Interviewer: A phenylalanine near the start of the target chain lies against both helices of our binder. The target is the ferric uptake regulation protein from Arcobacter, and the binder is a 65-residue minibinder.

Target: MPEKNELQFNNLLKKYRQHFKNLRLKNTIQKDYLLKTLYYSESHLSAEKLTKELKAQYKINISITTVYKILKLFEELKIVKCLKVLENAKFYELNFSNHNHLICNSCHTIIEFKDQVIEKKQLSIAKSNNYILKDNVMTIYGLCPKCQK

Starting design: SDEDLSPDQKISRKIMNDMMDSLHRRYKRLYRYLVEEGVSEEDALQYVQIRMEKNMNILAILFSL

The predicted pose of the binder on its target:
């Protein structure tokens, strides 16, 4: 027997599909492919890497200046968050991609990860303090193998 | 329906639907994991539903820009 809550969860998808049927789509394929690249990336991406991936994966020829303009707009609209590891190094991920970060204190290398055990624990902590958990962010700092020498 | 969409709009609709399906699948897996690990079904649903609704709303904004 399917769980009643799984049925409710599946019905949410149907609700959003109905809302999206009436959505006015804009003809901005560069933006849409940039969003797709950010969404399916296993890691956060610099503007330079995004530009290269767009050309390599989708044959979208886009200047890095245009990529910066789109990313700036997305950042102002809070669709993308910018991770500044070094003063002049910026990396981007979608705001709803909720990756956790492992960062080297010395070389500032970032490892992205998702972990369901961590999410369960964060939910438990919120519950025990009578919070409704709405969002979470975790950053772990340490030294990578190269920097341990 | 897709009959009135331009070729670029059809591509945008497919990207949007694929991302929406991916988000749904991801949060459905998280819901199942939490319940298997002993989180009450009510708490698991509330958490996952809040997160999925937030992300679906962001997705709608993205494709309306």
């Amino acid at each position: 027997m399917p769980e009643k809550n799984e049925l409710q969860f599946n019905n949410l998808l149907k609700k959003y599909r109905q809302h999206f049927k009436n959505l006015r789509l804009k003809n901005t394929i560069q933006k849409d492919y940039l969003l797709k690249t950010l969404y399916y990336s296993e890691s956060h991406l610099s503007a330079e890497k995004l530009t290269k991936e767009l050309k390599a994966q989708y044959k979208i020829n886009i200047s890095i200046t245009t990529v910066y303009k789109i990313l700036k707009l997305f950042e102002e609209l809070k669709i993308v968050k910018c991770l500044k590891v070094l003063e002049n190094a910026k990396f981007y991920e979608l705001n709803f991609s909720n990756h956790n970060h492992l960062i080297c204190n010395s070389c500032h290398t970032i490892i992205e990860f998702k972990d369901q055990v961590i999410e369960k624990k964060q939910l438990s902590i919120a519950k025990s303090n009578n919070y409704i958990l709405k969002d979470n962010v975790m950053t772990i700092y340490g030294l990578c193998p190269k920097c341990q020498k | 329906s897709d009959e009135d969409l331009s070729p670029d709009q059809k591509i945008s609709r497919k990207i949007m639907n694929d991302m929406m399906d991916s988000l749904h699948r991801r949060y459905k897996r998280l819901y199942r994991y939490l319940v298997e690990e002993g989180v009450s079904e009510e708490d698991a649903l509330q958490y996952v539903q809040i997160r999925m609704e937030k992300n679906m709303n962001i997705l709608a904004i993205l494709f309306s820009l």

How do the two fit together?

Designer: That residue is the target's Phe9, and the binder's His24, Lys28, Leu45 and Val48 are among those gathered around it. The interface also extends to the target's Phe20, Asp32 and Tyr39, and to its helix bearing Gln116 and Lys127. All the structures here are modeled, and the binding outcomes are predicted from them rather than measured.

Interviewer: What happens with the binder mutations M19W and I50V?

Designer: That variant scores far below the start. In the starting binder, Met19 on the first helix rests against the target's Tyr39 and Tyr40, and Ile50 on the second meets its Lys134. The variant cannot be placed reliably. Tryptophan may crowd the tyrosines, but either mutation could be responsible.

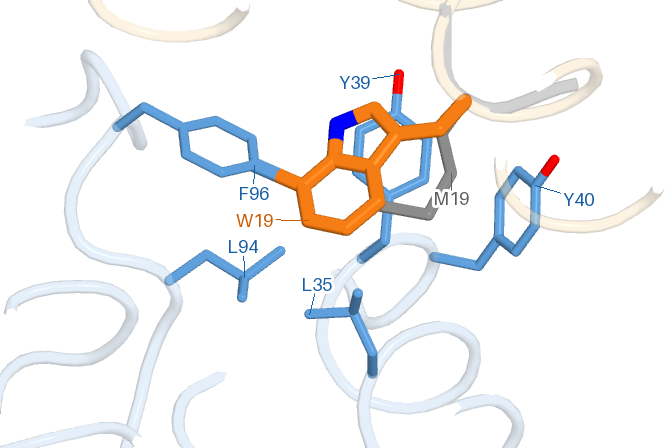
M19W, with the old side chain gray, the new one orange, and target residues including Tyr39 and Tyr40 blue. Dashes in these pictures mark polar contacts in a single prediction; a bond that most other predictions lack is treated as absent in the text.

Interviewer: And D18V with L45F?

Designer: It is predicted to bind worse than the start. The binder's Asp18 only grazes target Tyr40, while its Leu45, on the second helix, sits against target Asn5 and Phe9. A phenyl ring might be too bulky there, though the variant has no dependable placement to show it.

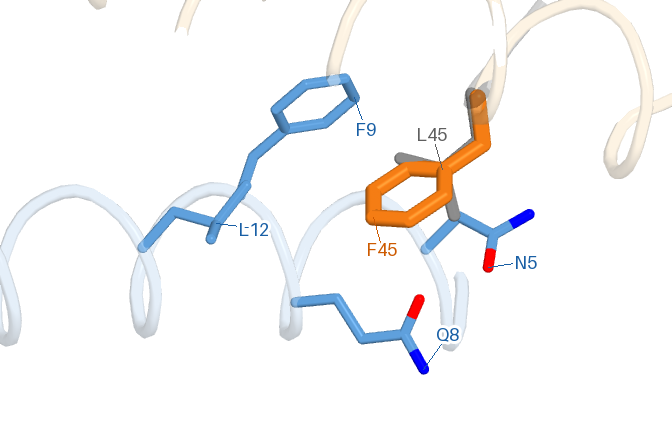
L45F beside target Asn5, Gln8, Phe9 and Leu12.

Interviewer: What about R13Y and L65D?

Designer: This pair also scores below the start, and its position on the target is uncertain. Binder Arg13 lies against target Leu25, and the binder's terminal Leu65 against target Lys31. Aspartate could in principle pair with that lysine, but it gives up leucine's nonpolar surface.

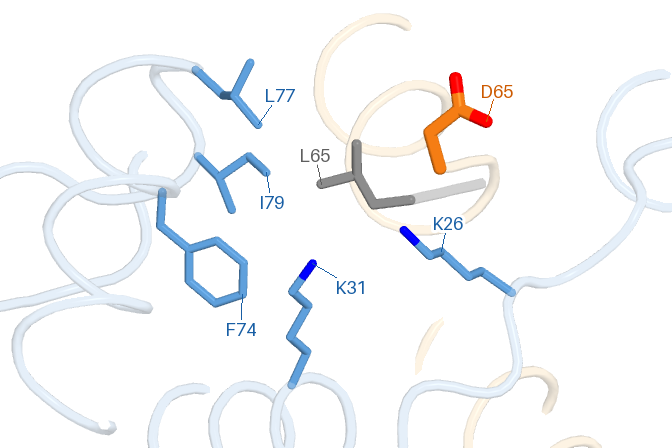
L65D with target Lys31, Phe74, Leu77 and Ile79.

Interviewer: What does E42L do alone?

Designer: It is predicted to bind far worse. Glu42, on the binder's second helix, has no consistent target contact, and the variant has no clear binding arrangement, so contacts don't explain this.

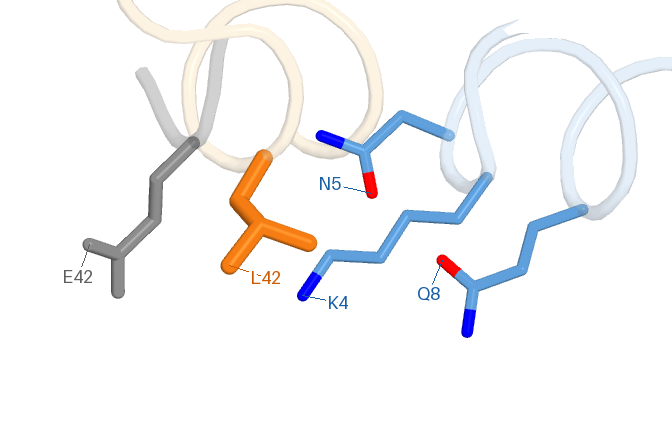
E42L laid onto the earlier design's pose, with target Lys4, Asn5 and Gln8.

Interviewer: And V48L?

Designer: That scores below the start. The binder's Val48 presses against target Phe9, and with leucine the complex is no longer predicted with confidence. I would infer that there is little room for a longer side chain beside the ring.

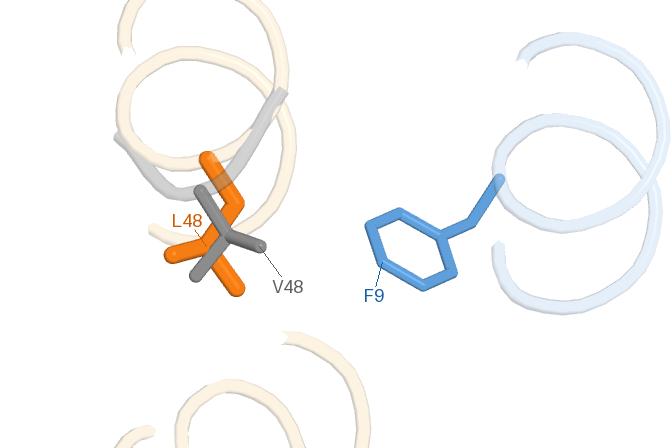
V48L next to target Phe9.

Interviewer: How do E53F and F63L fare?

Designer: Together they score far below the start, which remains the running best. Binder Glu53 lies against target Tyr16, and binder Phe63 against target Asp32. The second helix loses a charge at one position and a ring at the other, and without a reliable model I can't say which matters.

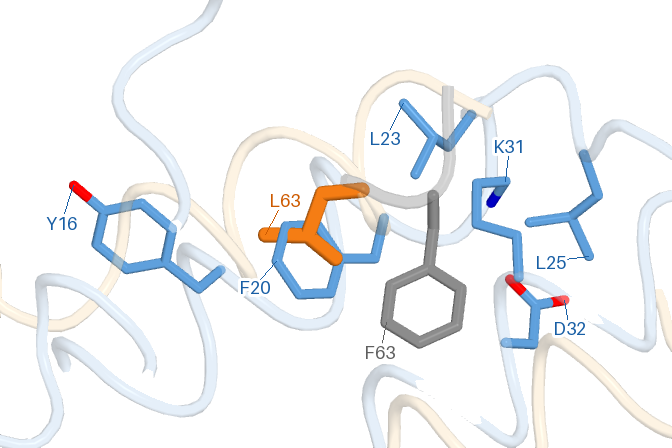
F63L laid onto the earlier design's pose, with target Phe20, Leu25 and Asp32.

Interviewer: What about L62H?

Designer: It is predicted to bind far better and becomes the running best. Near the end of the binder's second helix, Leu62 touches target Leu35 and Ile79, with a backbone hydrogen bond to Lys31. Histidine nestles against the target's Lys31, Leu35 and Phe74 and hydrogen-bonds to its Asp32. A flat ring with polar nitrogens seems to suit this mix of greasy and charged neighbors.

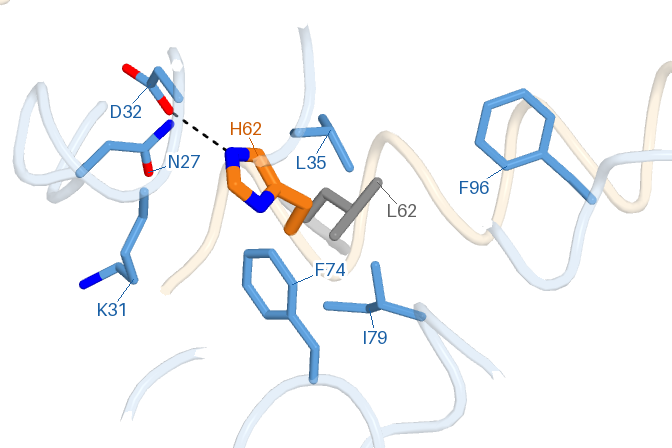
L62H among target Lys31, Asp32, Leu35, Phe74 and Ile79.

Interviewer: With His62 in place, what do Y33E and V48S do?

Designer: They score above the running best, so both carry forward. The binder's Tyr33, on the first helix, leans on target Gln116 and Val117, whereas glutamate stays against Gln116 and hydrogen-bonds to it. The small Ser48 still touches target Phe9. The first helix also gains contact with target Met1, though binder Arg32 loses its salt bridge to target Glu6. Neither mutation can take sole credit.

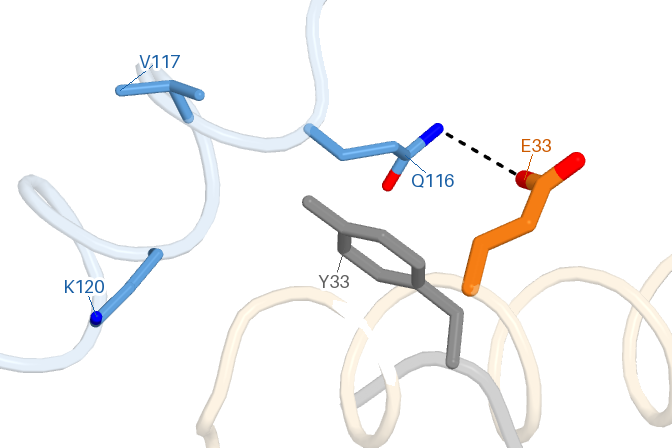
Y33E with target Gln116, Val117 and Lys120.

Interviewer: And I11W with K28L?

Designer: That variant is predicted to bind far worse than the running best. Tryptophan meets the target's Tyr33 just as isoleucine does. Binder Leu28 stays on target Phe9 but loses lysine's salt bridge to Glu6, and first-helix contacts with target Met1 disappear. The missing charge is a plausible cause, although tryptophan's bulk may contribute.

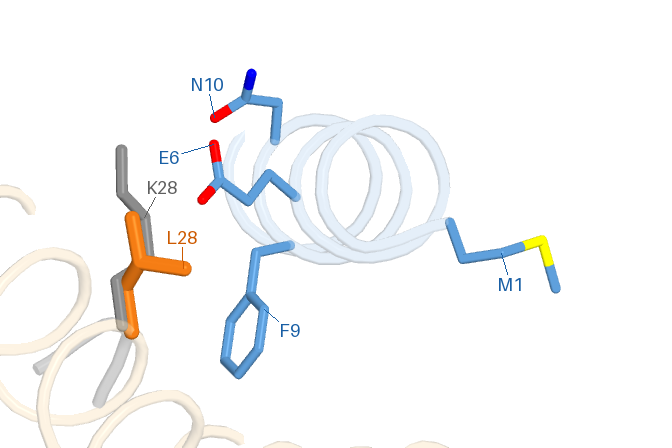
K28L with target Met1, Glu6, Phe9 and Asn10.

Interviewer: What comes of E33F and L45E?

Designer: They score far below the running best. Binder Phe33 covers target Gln116 and Val117 but cannot make glutamate's hydrogen bond. Binder Leu45 fits against target Asn5, Gln8 and Phe9, while Glu45 holds no steady contact. Each mutation removes an interaction, so either may hurt.

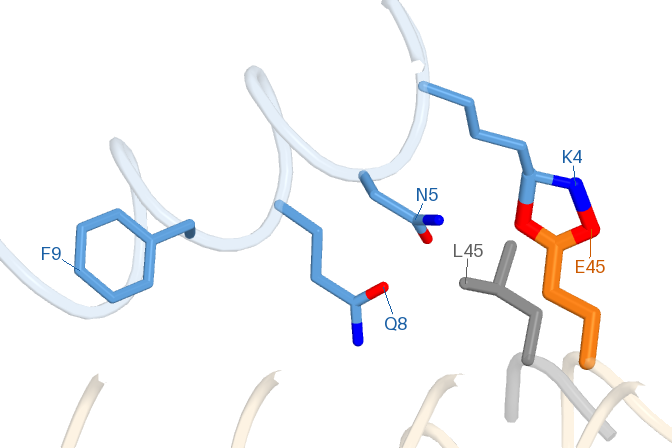
L45E with target Lys4, Asn5, Gln8 and Phe9.

Interviewer: How about D43W and Y47L?

Designer: The pair is predicted to bind worse. Binder Trp43 lies against target Leu123 and Lys127, but aspartate's salt bridge to that lysine is gone. Binder Leu47 keeps tyrosine's contacts with target Leu123 and Leu133, without its hydrogen bond to Asn136. This variant alone cannot separate the two losses.

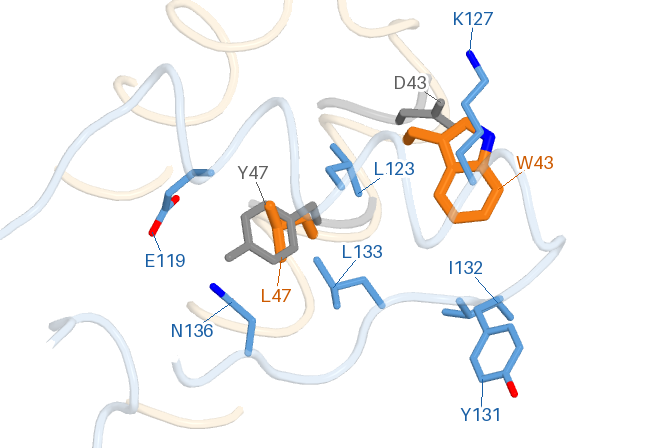
Y47L and D43W with target Leu123, Lys127, Leu133 and Asn136.

Interviewer: And I61V?

Designer: It scores about level with the running best, which stays unchanged. Both side chains reach target Ile79 from the binder's second helix, so isoleucine's extra carbon appears to matter little.

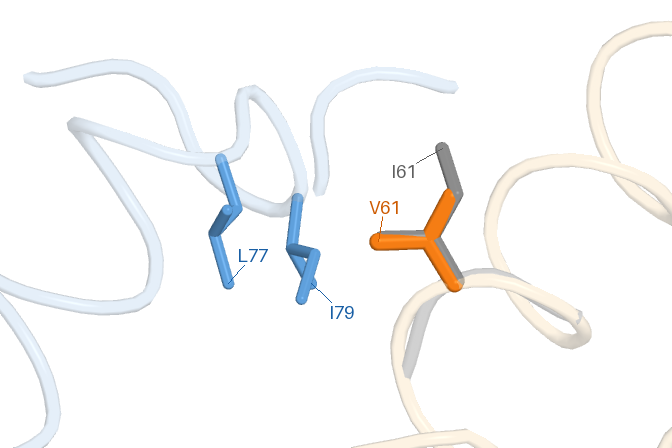
I61V beside target Leu77 and Ile79.

Interviewer: What do D43E and H62R give?

Designer: A variant predicted to bind far worse, with no trustworthy placement. Glutamate keeps the charge that pairs with target Lys127 but adds length. Arginine replaces the compact ring beside target Asp32 and Phe74 with a long, charged chain. I suspect the loss of histidine, given its earlier effect, but it isn't isolated here.

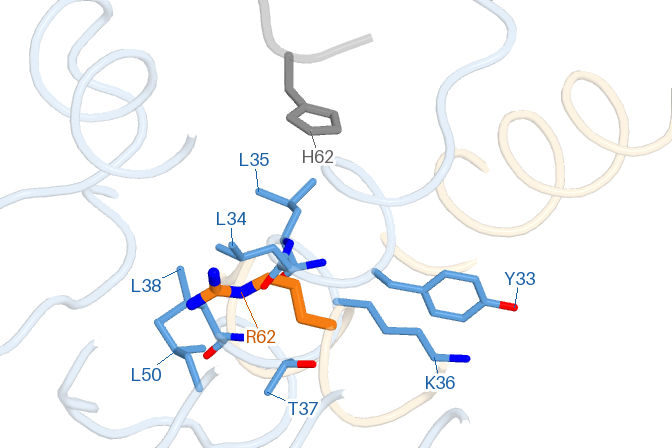
H62R laid onto the earlier design's pose, with target Tyr33, Leu35 and Lys36.

Interviewer: What about Q9M with L45Q?

Designer: That scores below the running best. The binder's Gln9 hydrogen-bonds to the backbone of target Leu25, which methionine merely brushes. Binder Gln45 keeps leucine's neighbors and adds a hydrogen bond to target Gln8, but the salt bridge from binder Glu53 to target Lys15 is lost. The polar losses may outweigh the gain.

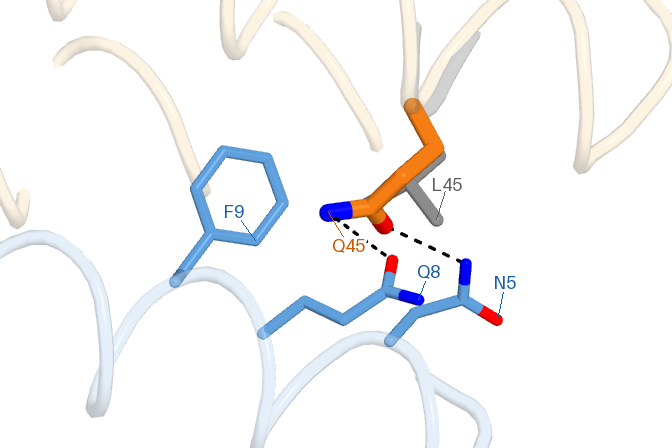
L45Q with target Asn5, Gln8 and Phe9.

Interviewer: And Y47L by itself?

Designer: It is predicted to bind about as well as the running best, and isn't kept. Leucine stays against target Leu133, while binder Arg51 takes over hydrogen bonding to target Asn136, perhaps compensating. This points to D43W as the costly half of the earlier pair, probably through the lost salt bridge.

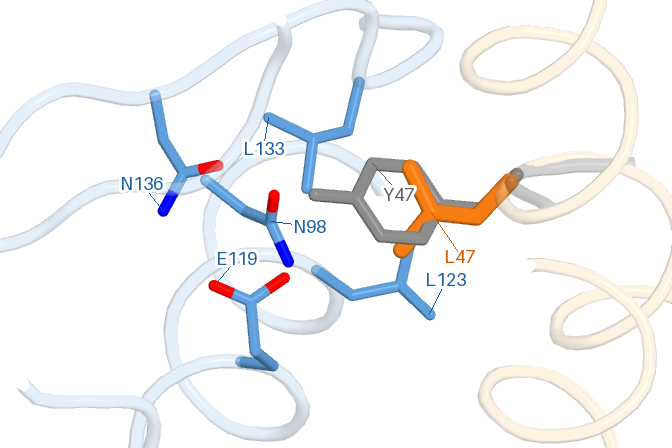
Y47L with target Leu123, Leu133 and Asn136.

Interviewer: How do H24I and M56W compare?

Designer: They score below the running best. Binder Ile24 still touches target Phe9 and Leu13 but lacks histidine's hydrogen bond to Asn10. Where binder Met56 meets target Tyr16, tryptophan also reaches Leu12 and Leu13, while binder Met20 loses touch with that tyrosine. The missing bond or crowding could explain the drop.

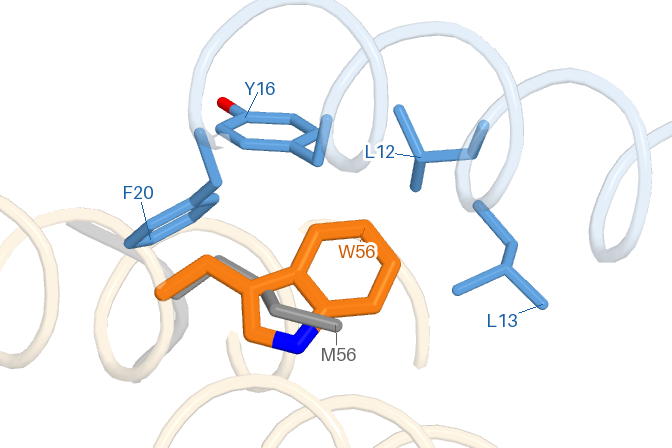
M56W among target Leu12, Leu13, Tyr16 and Phe20.

Interviewer: What about Y27G and Q49L?

Designer: This variant is predicted to bind better and becomes the running best. Binder Tyr27 only skims target Phe9 and Phe96, so glycine gives up little contact. Binder Leu49 stays against target Gln8 and Phe9, dropping glutamine's hydrogen bond to the Gln8 backbone. Elsewhere, binder Arg26 gains a hydrogen bond to target Tyr39. Leucine may suit the aromatic surface, but the gain belongs to the pair.

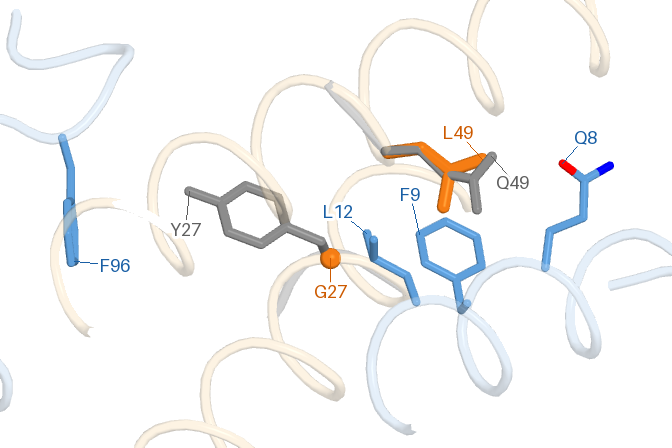
Q49L and Y27G with target Gln8, Phe9, Leu12 and Phe96.

Interviewer: And I11Y with Y47T?

Designer: They score far below the new running best. Binder Ile11 rests on target Ile29 and Tyr33, while its replacement hardly reaches the latter. Binder Thr47 only grazes target Leu123, losing Leu133 and the bond to Asn136. Threonine may be too short where leucine suffices, though both positions lose packing.

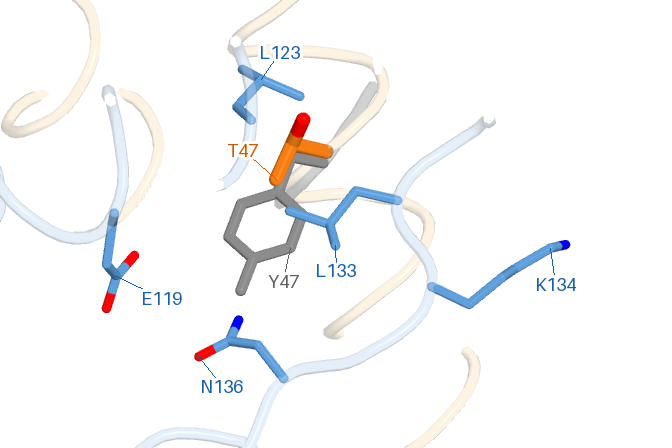
Y47T with target Leu123, Leu133 and Asn136.

Interviewer: What happens with V39T and L59Y?

Designer: The variant is predicted to bind far worse, and its placement is unresolved. Val39, in the binder's connecting loop, sits against target Lys120 and Leu123, and binder Leu59 lightly touches target Phe20 and Leu35. A hydroxyl at the first site or extra bulk at the second might be responsible.

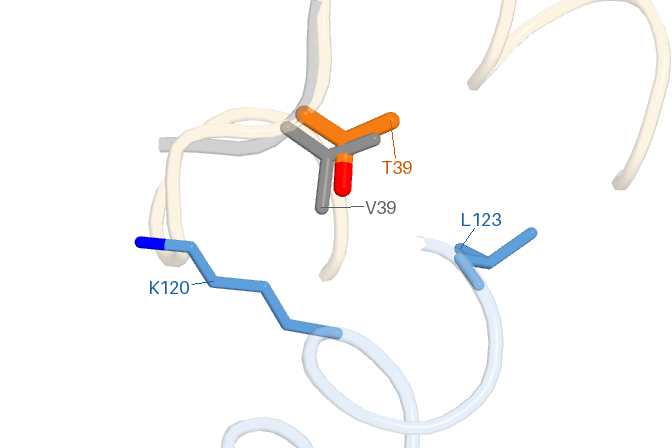
V39T laid onto the earlier design's pose, with target Lys120 and Leu123.

Interviewer: Which design is best overall?

Designer: The one carrying L62H, Y33E, V48S, Y27G and Q49L. It is predicted to bind far better than the start, with a confidently modeled interface.

Its sequence: SDEDLSPDQKISRKIMNDMMDSLHRRGKRLYRELVEEGVSEEDALQYSLIRMEKNMNILAIHFSL

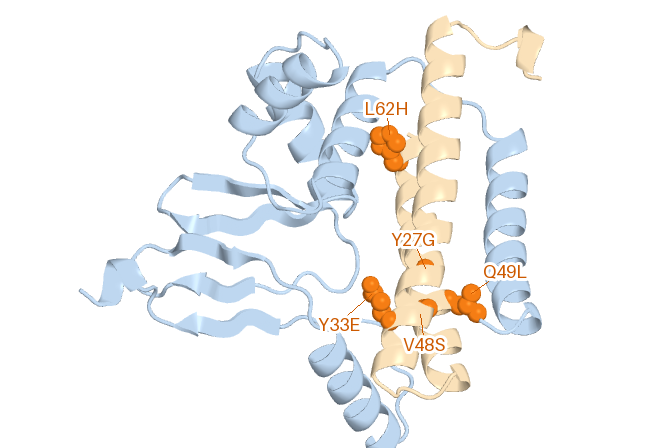
The final complex, with the target pale blue, the binder pale orange, and side chains that differ from the start as orange spheres.

Interviewer: So what does this target want from a binder?

Designer: The predictions favor nonpolar packing combined with well-placed polar partners. The clearest case is histidine at binder position 62, against target Leu35 and Phe74 and bonded to Asp32. Aspartate at 43 is favored opposite target Lys127, and either tyrosine or leucine serves at 47, against target Leu133.

Around target Phe9, they favor a small binder residue at 48, leucines at 45 and 49, and glycine at 27. They also favor the binder's Gln9, His24, Lys28 and Glu33, which pair respectively with the target's Leu25 backbone, Asn10, Glu6 and Gln116. Most of these preferences rest on paired mutations, so they are less certain.

The predictions argue against lengthening position 48 or trading those polar partners for greasy side chains. They also disfavor leucine in place of binder Glu42, a reminder that a residue can matter without steadily touching the target.